A protein surface that mixes lysines and arginines with small hydroxyl groups and a few aromatic rings asks a binder to satisfy charge, hydrogen bonding and shape at once. Here that surface belongs to an HNH nuclease domain-containing protein from Bacilli, and the binder is a helical minibinder of 64 residues. All structures and rankings below come from prediction, not from measurement.

Target sequence, possibly one domain of the protein: MKIGHSKKAAQNQQYEDYWKLTVEYSDINGSQFKDTLSIIIKYIDLHPELQNSELSSKEISAKYKELQKRIYSVYPKKDMASTRKSINQMVKLGFVEPFLKGYHRLTKKFLNANNNDKRALIFSEIFYKSANFQSSVTRDESDVRQINFFLMTLMYHPEKRFNRDEIVALMSTDIKSYSRGYLTYDELKSKVTFAKVIDFQGRKYNQIAYFFNFLQYVPGISVSKKKDSVVYTEDATIQLKDSISLRRDPTLFRIMRENIKQESIEKYGKVVCYLTKQELKGLVVSHIVRSADALRNMDVETAYDYENALLLEPNSDAYFDKHDLTFVEEGIPVYGNDVSEDFIKGKQGMKLDGFILTEKRLGYLVEHRNKFNSKNNVP

Starting binder: MLEEFKKAKTFKEANNFTKYTVSQLLEKADENDDIYSKEEKEAYEKEFEIFLDLLEEKKERERQ

In silico complex, binder last:
Amino acid sequence: MKIGHSKKAAQNQQYEDYWKLTVEYSDINGSQFKDTLSIIIKYIDLHPELQNSELSSKEISAKYKELQKRIYSVYPKKDMASTRKSINQMVKLGFVEPFLKGYHRLTKKFLNANNNDKRALIFSEIFYKSANFQSSVTRDESDVRQINFFLMTLMYHPEKRFNRDEIVALMSTDIKSYSRGYLTYDELKSKVTFAKVIDFQGRKYNQIAYFFNFLQYVPGISVSKKKDSVVYTEDATIQLKDSISLRRDPTLFRIMRENIKQESIEKYGKVVCYLTKQELKGLVVSHIVRSADALRNMDVETAYDYENALLLEPNSDAYFDKHDLTFVEEGIPVYGNDVSEDFIKGKQGMKLDGFILTEKRLGYLVEHRNKFNSKNNVP
Amino acid sequence: MLEEFKKAKTFKEANNFTKYTVSQLLEKADENDDIYSKEEKEAYEKEFEIFLDLLEEKKERERQ
């Protein structure tokens, strides 16, 4: 039986910086996952003293034990280590901060999502931004971002795919030793050999399975049905227009795209231009406040906020991006001096619908109109 | 690990040692849940509790 053999290997494997993805509940849509997370964040909200950096280890431990008992009473386990695993997974997945100091700003949206596709997309953002498999409630490894390392290694892989052995090799890698932020193909091959020598797969097969489960939520990749490979995959339905936000963080931009795609499907039943309502290939995520302007002001949230975009066909995007097209509060298009008469006639009677003109979009559009007015000499 | 704890001269140093170093005992049990027996996990938890008690003793001594 492998269990005894695995215990010896684990005991001899002192202090590897392998990816410590211990998980009790792998179904992000399941009641156990959601209920556990809800209990944790309610506890954090009731105990703001946990934010005090001078709080003693005994005081922190007492609060953590109280939380453990609370969760155990709802979901009894055979031991308390299993209950702690259900809490630690929320730190590792990016929801909860170490030492119960706080939680990700999107956590309540995750819990309140009204369908699984919306919840999955919120998860993908939290996971990409904040997952840290080296952290736990009692350990803060704040500078470790394994998902970014994984995606960078995939991007530089000659085939833009990983087989299972390569994924296992990455999970056994101390990413802090690679300041470049990814493994070269030669380094990856060496790590495959190392992972086999230490029998990582035999010792950590559950953690490998959990990793494949969560990889299904990462935009820009596909996980095989057998959960034994990953390939870089790009959805061409909505084009990724070259921009500083795309170049700075392609994955965050893909999350933005998936959010606006999901909005279009929810509101229109299909992916459409928000002005023409036509289903077209090559639609563009068209920033309302330019990503360059947001990033110049250190406003990363605005740069990747899907409500700071409209989904537009290419010709409308071309004018909108240059502030030759804008929209009033009612969604009616307004044209600048440099817009062709054929374009204007082709859009006659069209407008943005009120149900996509959210409070945030209306706010962003004020700034857009101001730039339009300045460019086109509107008083 | 007790000897390294004793090298801490202030409550703050001992608290940091406990918070970031001694908690690894609990992490070891939690990371290897499928390997360690219930008794072994409880031993790691008890050892962590011993250090928390020693930390409280240092806090009281500094208060006086």

Each trial makes one or more swaps in the binder and is compared with the reference, the best design so far.

## Trial 1: E27K

Binder E27, in helix 2, hydrogen-bonds to target S136 and T138. With lysine there, the design ranks lower and has no reliable modelled pose. Those hydroxyls probably favor an acceptor, which lysine's amine is not.

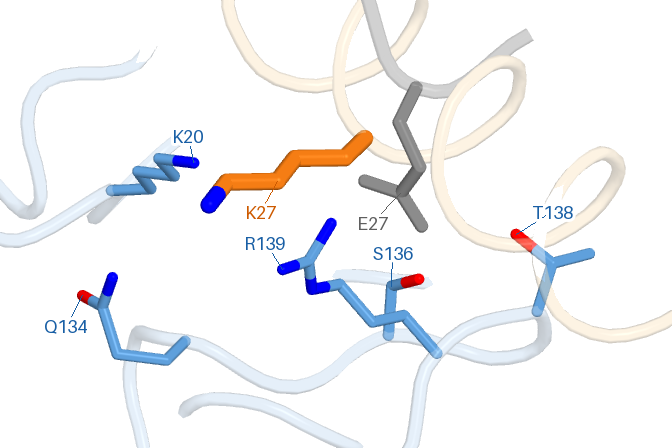
E27K overlaid on the reference pose, with the old side chain gray, the new one orange, and target residues including S136 and T138 blue. Each close-up shows one of several predicted models, with close polar atoms joined by dashes; the text goes by what most predictions agree on, which may be fewer bonds.

## Trial 2: E56I

Binder E56, in helix 3, rests against target K58. The swap to isoleucine is a predicted loss. The binder's placement becomes uncertain, perhaps because isoleucine offers that lysine no opposite charge.

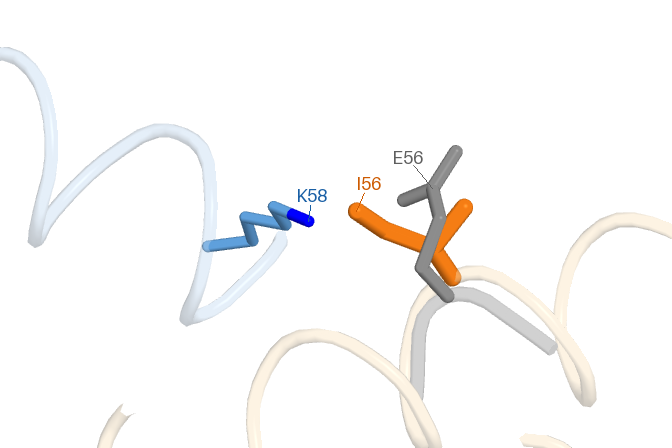
E56I overlaid on the reference pose beside target K58.

## Trial 3: K28M and L55R

Binder K28, in helix 2, grazes target Y15, and binder L55, in helix 3, just reaches target S57. Computed binding goes down with the pair. No dependable pose emerges, and such faint original contacts neither explain the loss nor single out either swap.

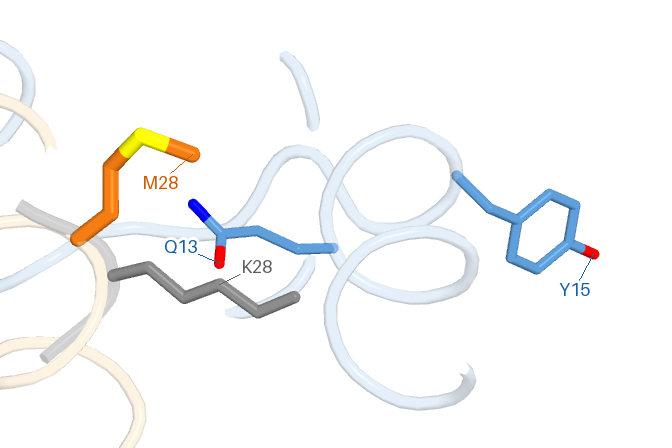
K28M with target Q13 and Y15.

## Trial 4: T18Q and L55N

Binder T18, in helix 2, lies against target S57, which binder L55 also brushes. The double variant ranks lower and cannot be placed with confidence. A longer glutamine may crowd the serine, or asparagine may be a poor substitute for leucine's hydrocarbon, but the two effects are not separated.

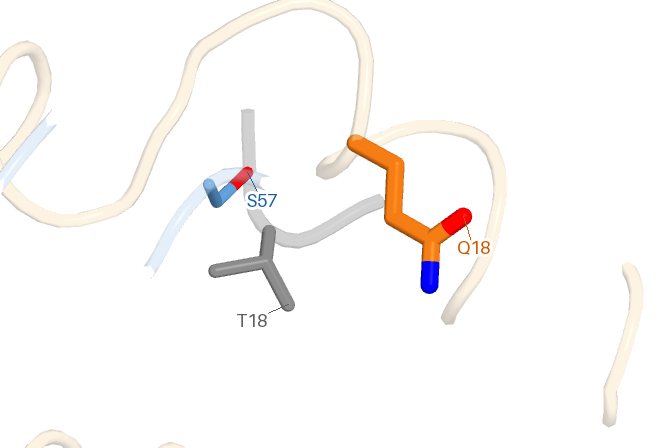
T18Q overlaid on the reference pose beside target S57.

## Trial 5: N15L

In helix 2, binder N15 touches target S56 and hydrogen-bonds to both the backbone and side chain of target S57. Leucine brings a predicted loss and leaves the pose unresolved. It is similar in size but lacks the amide, so the hydrogen bonds are probably what matters.

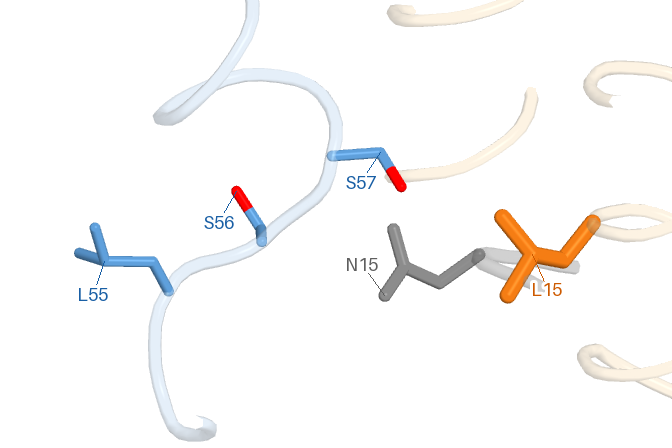
N15L with target L55, S56 and S57.

## Trial 6: E40D

Binder E40, in helix 3, forms a salt bridge with target K7. With aspartate, computed binding goes up, and the variant becomes the reference.

The shorter acid gives up that bridge and only skims target H5. Elsewhere, binder E27 gains a hydrogen bond to target N88, and binder L55 settles against target S57. The benefit may come from a small shift in how the whole binder sits.

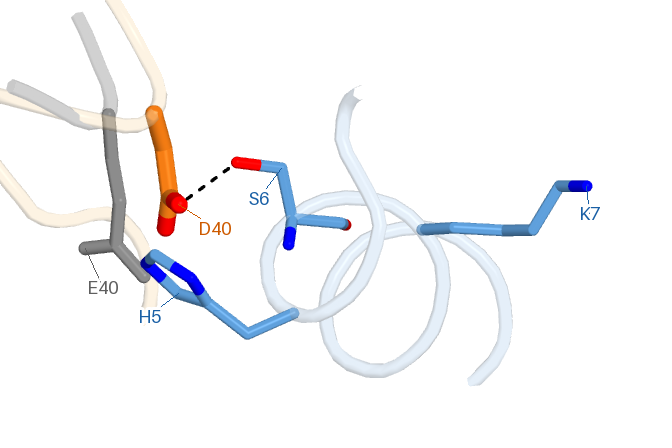
E40D with target H5, S6 and K7.

## Trial 7: D33T

Binder D33 lies in the loop between helices 2 and 3 and pairs with target K85 in the starting model. Threonine ranks far lower, with no trustworthy pose. Losing the charge or altering the loop's shape could be responsible.

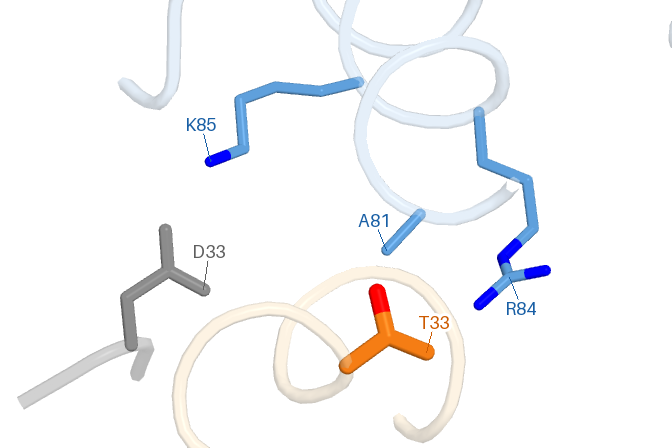
D33T overlaid on the reference pose near target A81, R84 and K85.

## Trial 8: E56K

This swap reverses the charge of binder E56, the neighbor of target K58. The predicted loss is large, and the binder's position is undetermined. Since isoleucine also loses here, the acid itself seems useful, and lysine may add repulsion.

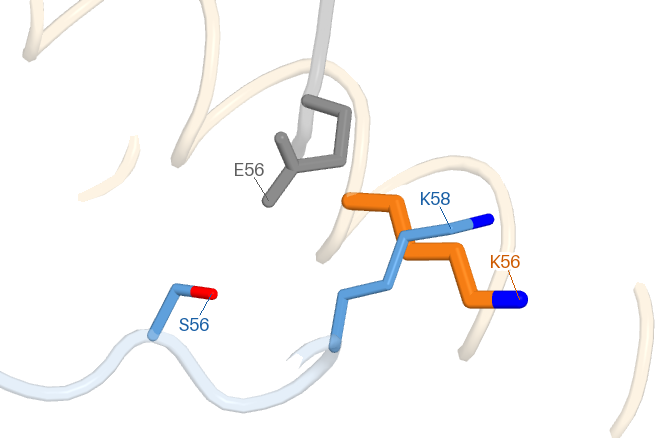
E56K overlaid on the reference pose near target S56 and K58.

## Trial 9: D30F

Binder D30, late in helix 2, makes a salt bridge with target R84. Computed binding goes down sharply with phenylalanine. No reliable pose results, plausibly because a bulky neutral ring replaces the arginine's charge partner.

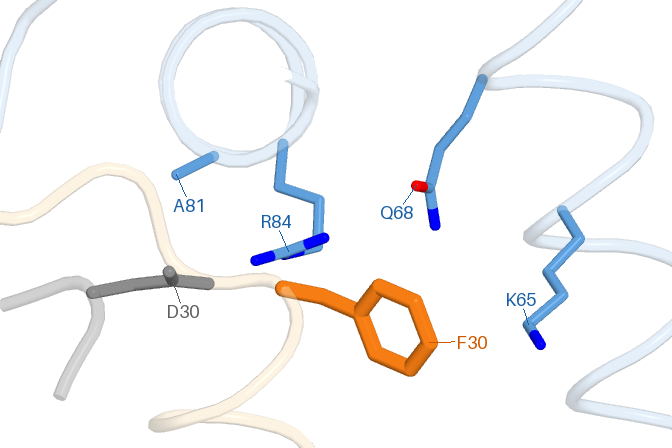
D30F overlaid on the reference pose among target K65, Q68, A81 and R84.

## Trial 10: L26F

Binder L26, one helical turn before D30, leans on target R84. Phenylalanine gives a large predicted gain and joins E40D in the reference.

The ring still lies against target R84, and its flat face may suit arginine better than a branched chain does. Binder K12 gains a salt bridge with target E54, and binder K19 a hydrogen bond to the backbone of target S53. Binder E27 shifts its packing from target T138 to S136 and loses its bond to target N88, while binder N15 loses a backbone hydrogen bond to target S57. The effect may therefore extend beyond the ring.

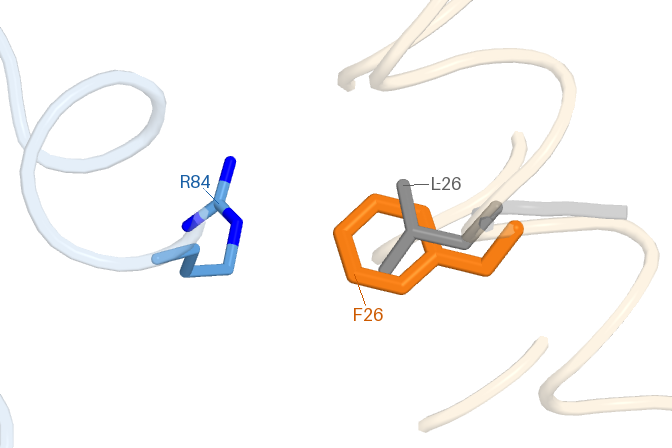
L26F with target R84.

## Trial 11: Y20Q

Binder Y20, in helix 2, sits against target F99 and R139. The glutamine variant ranks lower. Its new side chain makes no consistent contact with the target, suggesting that the ring supplies useful packing surface.

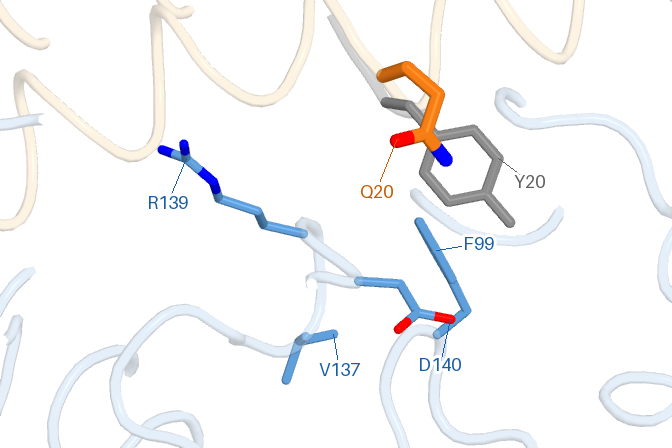
Y20Q with target F99, V137, R139 and D140.

## Trial 12: Y36T

In the reference, binder loop residue Y36 hydrogen-bonds to target N12. A large predicted loss follows the swap to threonine, and the pose is uncertain. Threonine keeps a hydroxyl but probably lacks the reach and bulk of tyrosine.

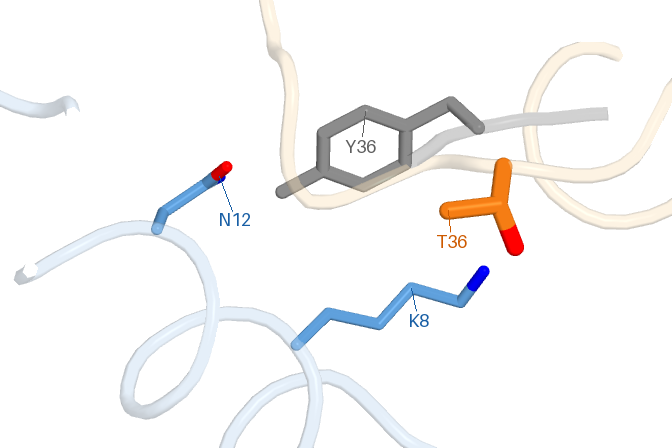
Y36T overlaid on the reference pose near target K8 and N12.

## Trial 13: K19L

From helix 2, binder K19 hydrogen-bonds to the backbone of target S53 and lies along target F99. Leucine sends computed binding far down.

It makes only glancing contact with target S57, F99 and T138. Among other changes, binder K12 loses its bridge to target E54, and binder N15 its bond to the backbone of target L55. New contacts from binder E31 and E45 to target K20 and R84, respectively, do not compensate. Lysine's long stem and polar tip may both matter.

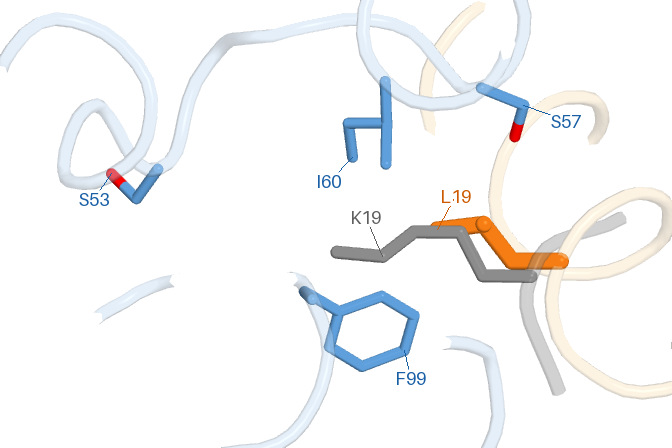
K19L with target S53, S57, I60 and F99.

## Trial 14: L52K

Binder L52, in helix 3, nestles against target S57 and K58. With lysine, the design ranks far lower and has no settled pose. The swap likely spoils nonpolar packing while bringing like charges together.

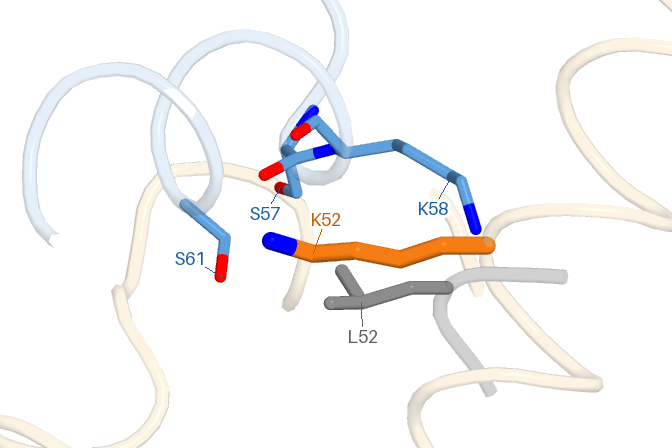
L52K overlaid on the reference pose near target S57, K58 and S61.

## Trial 15: L55M

Binder L55 rests on target S57 in the reference. Methionine produces a large predicted loss, without a dependable pose, and the contacts do not explain why so mild a change costs so much. A preference for leucine's shape would also fit the arginine and asparagine variants, though each of those carries a second swap.

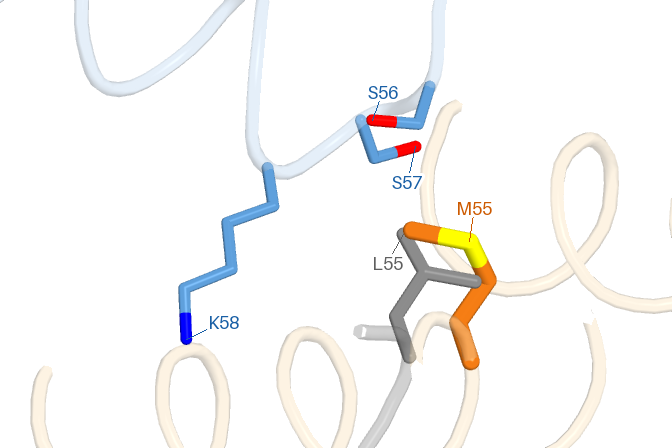
L55M with target S56, S57 and K58.

## Trial 16: S23W and Q24S

In helix 2, binder S23 barely reaches target V137, while binder Q24 packs against it. Together the swaps give a predicted gain, and both are kept.

Binder W23 spreads across target I60, S61, Y64, F99 and T138, and binder S24 hydrogen-bonds to target T138. Binder K19 gains contact with target I60, and binder N15 and E27 recover their bonds to target S57 and N88, respectively, while binder N32 loses its bond to target K204. Tryptophan plausibly fills a partly hydrophobic hollow as serine adds a polar link, but neither swap is tested alone.

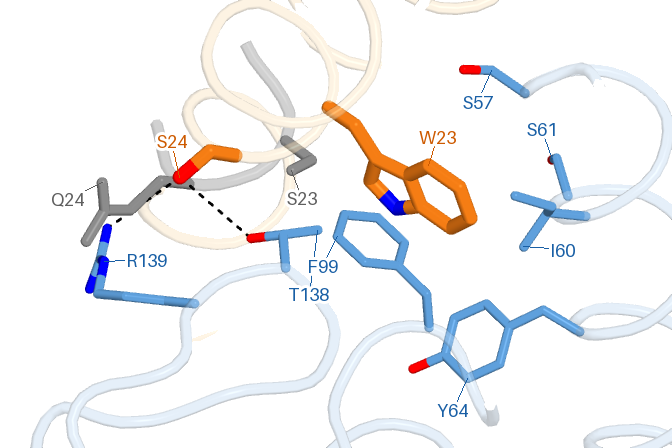
S23W and Q24S with target residues including I60, S61, Y64, F99 and T138.

## What the predictions favor

The best design carries S23W, Q24S, L26F and E40D. It ranks far higher than the start, and its interface is predicted with confidence.

Final binder: MLEEFKKAKTFKEANNFTKYTVWSLFEKADENDDIYSKEDKEAYEKEFEIFLDLLEEKKERERQ

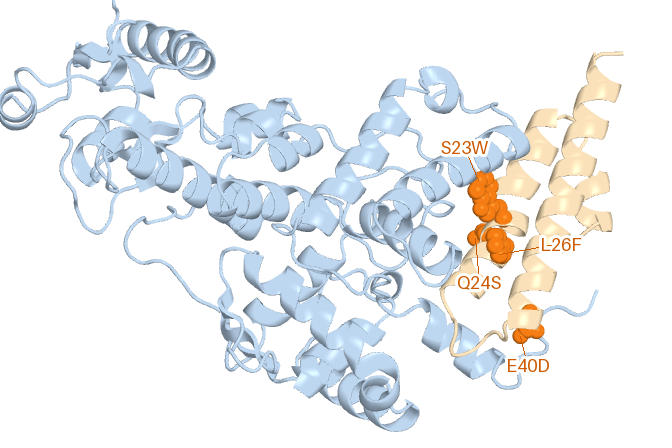
The whole final complex, with the target pale blue, the binder pale orange, and side chains that differ from the start as orange spheres.

Along binder helix 2, the predictions favor aromatic packing at particular sites: Y20 by target F99, F26 by target R84, and W23, tested only with S24, by target I60, Y64 and F99. Among these rings they favor specific polar groups: an amide at 15 for target S57, a lysine at 19, an acid at 27 for target S136 and T138, and another at 30 for target R84.

On binder helix 3, they favor leucines at 52 and 55 against target S57, an acid at 56 beside target K58, and aspartate over glutamate at 40. In the binder's loop, D33 and Y36 each outrank threonine, although neither is a clear contact in the final model.

The swaps to avoid are those that put lysine at binder positions 27, 52 or 56, replace the polar groups at 15, 19, 30 or 56 with hydrophobic ones, or remove the ring at 20. Placement matters as much as chemistry: beside the same target arginine, phenylalanine is a large predicted gain at 26 and a large predicted loss at 30.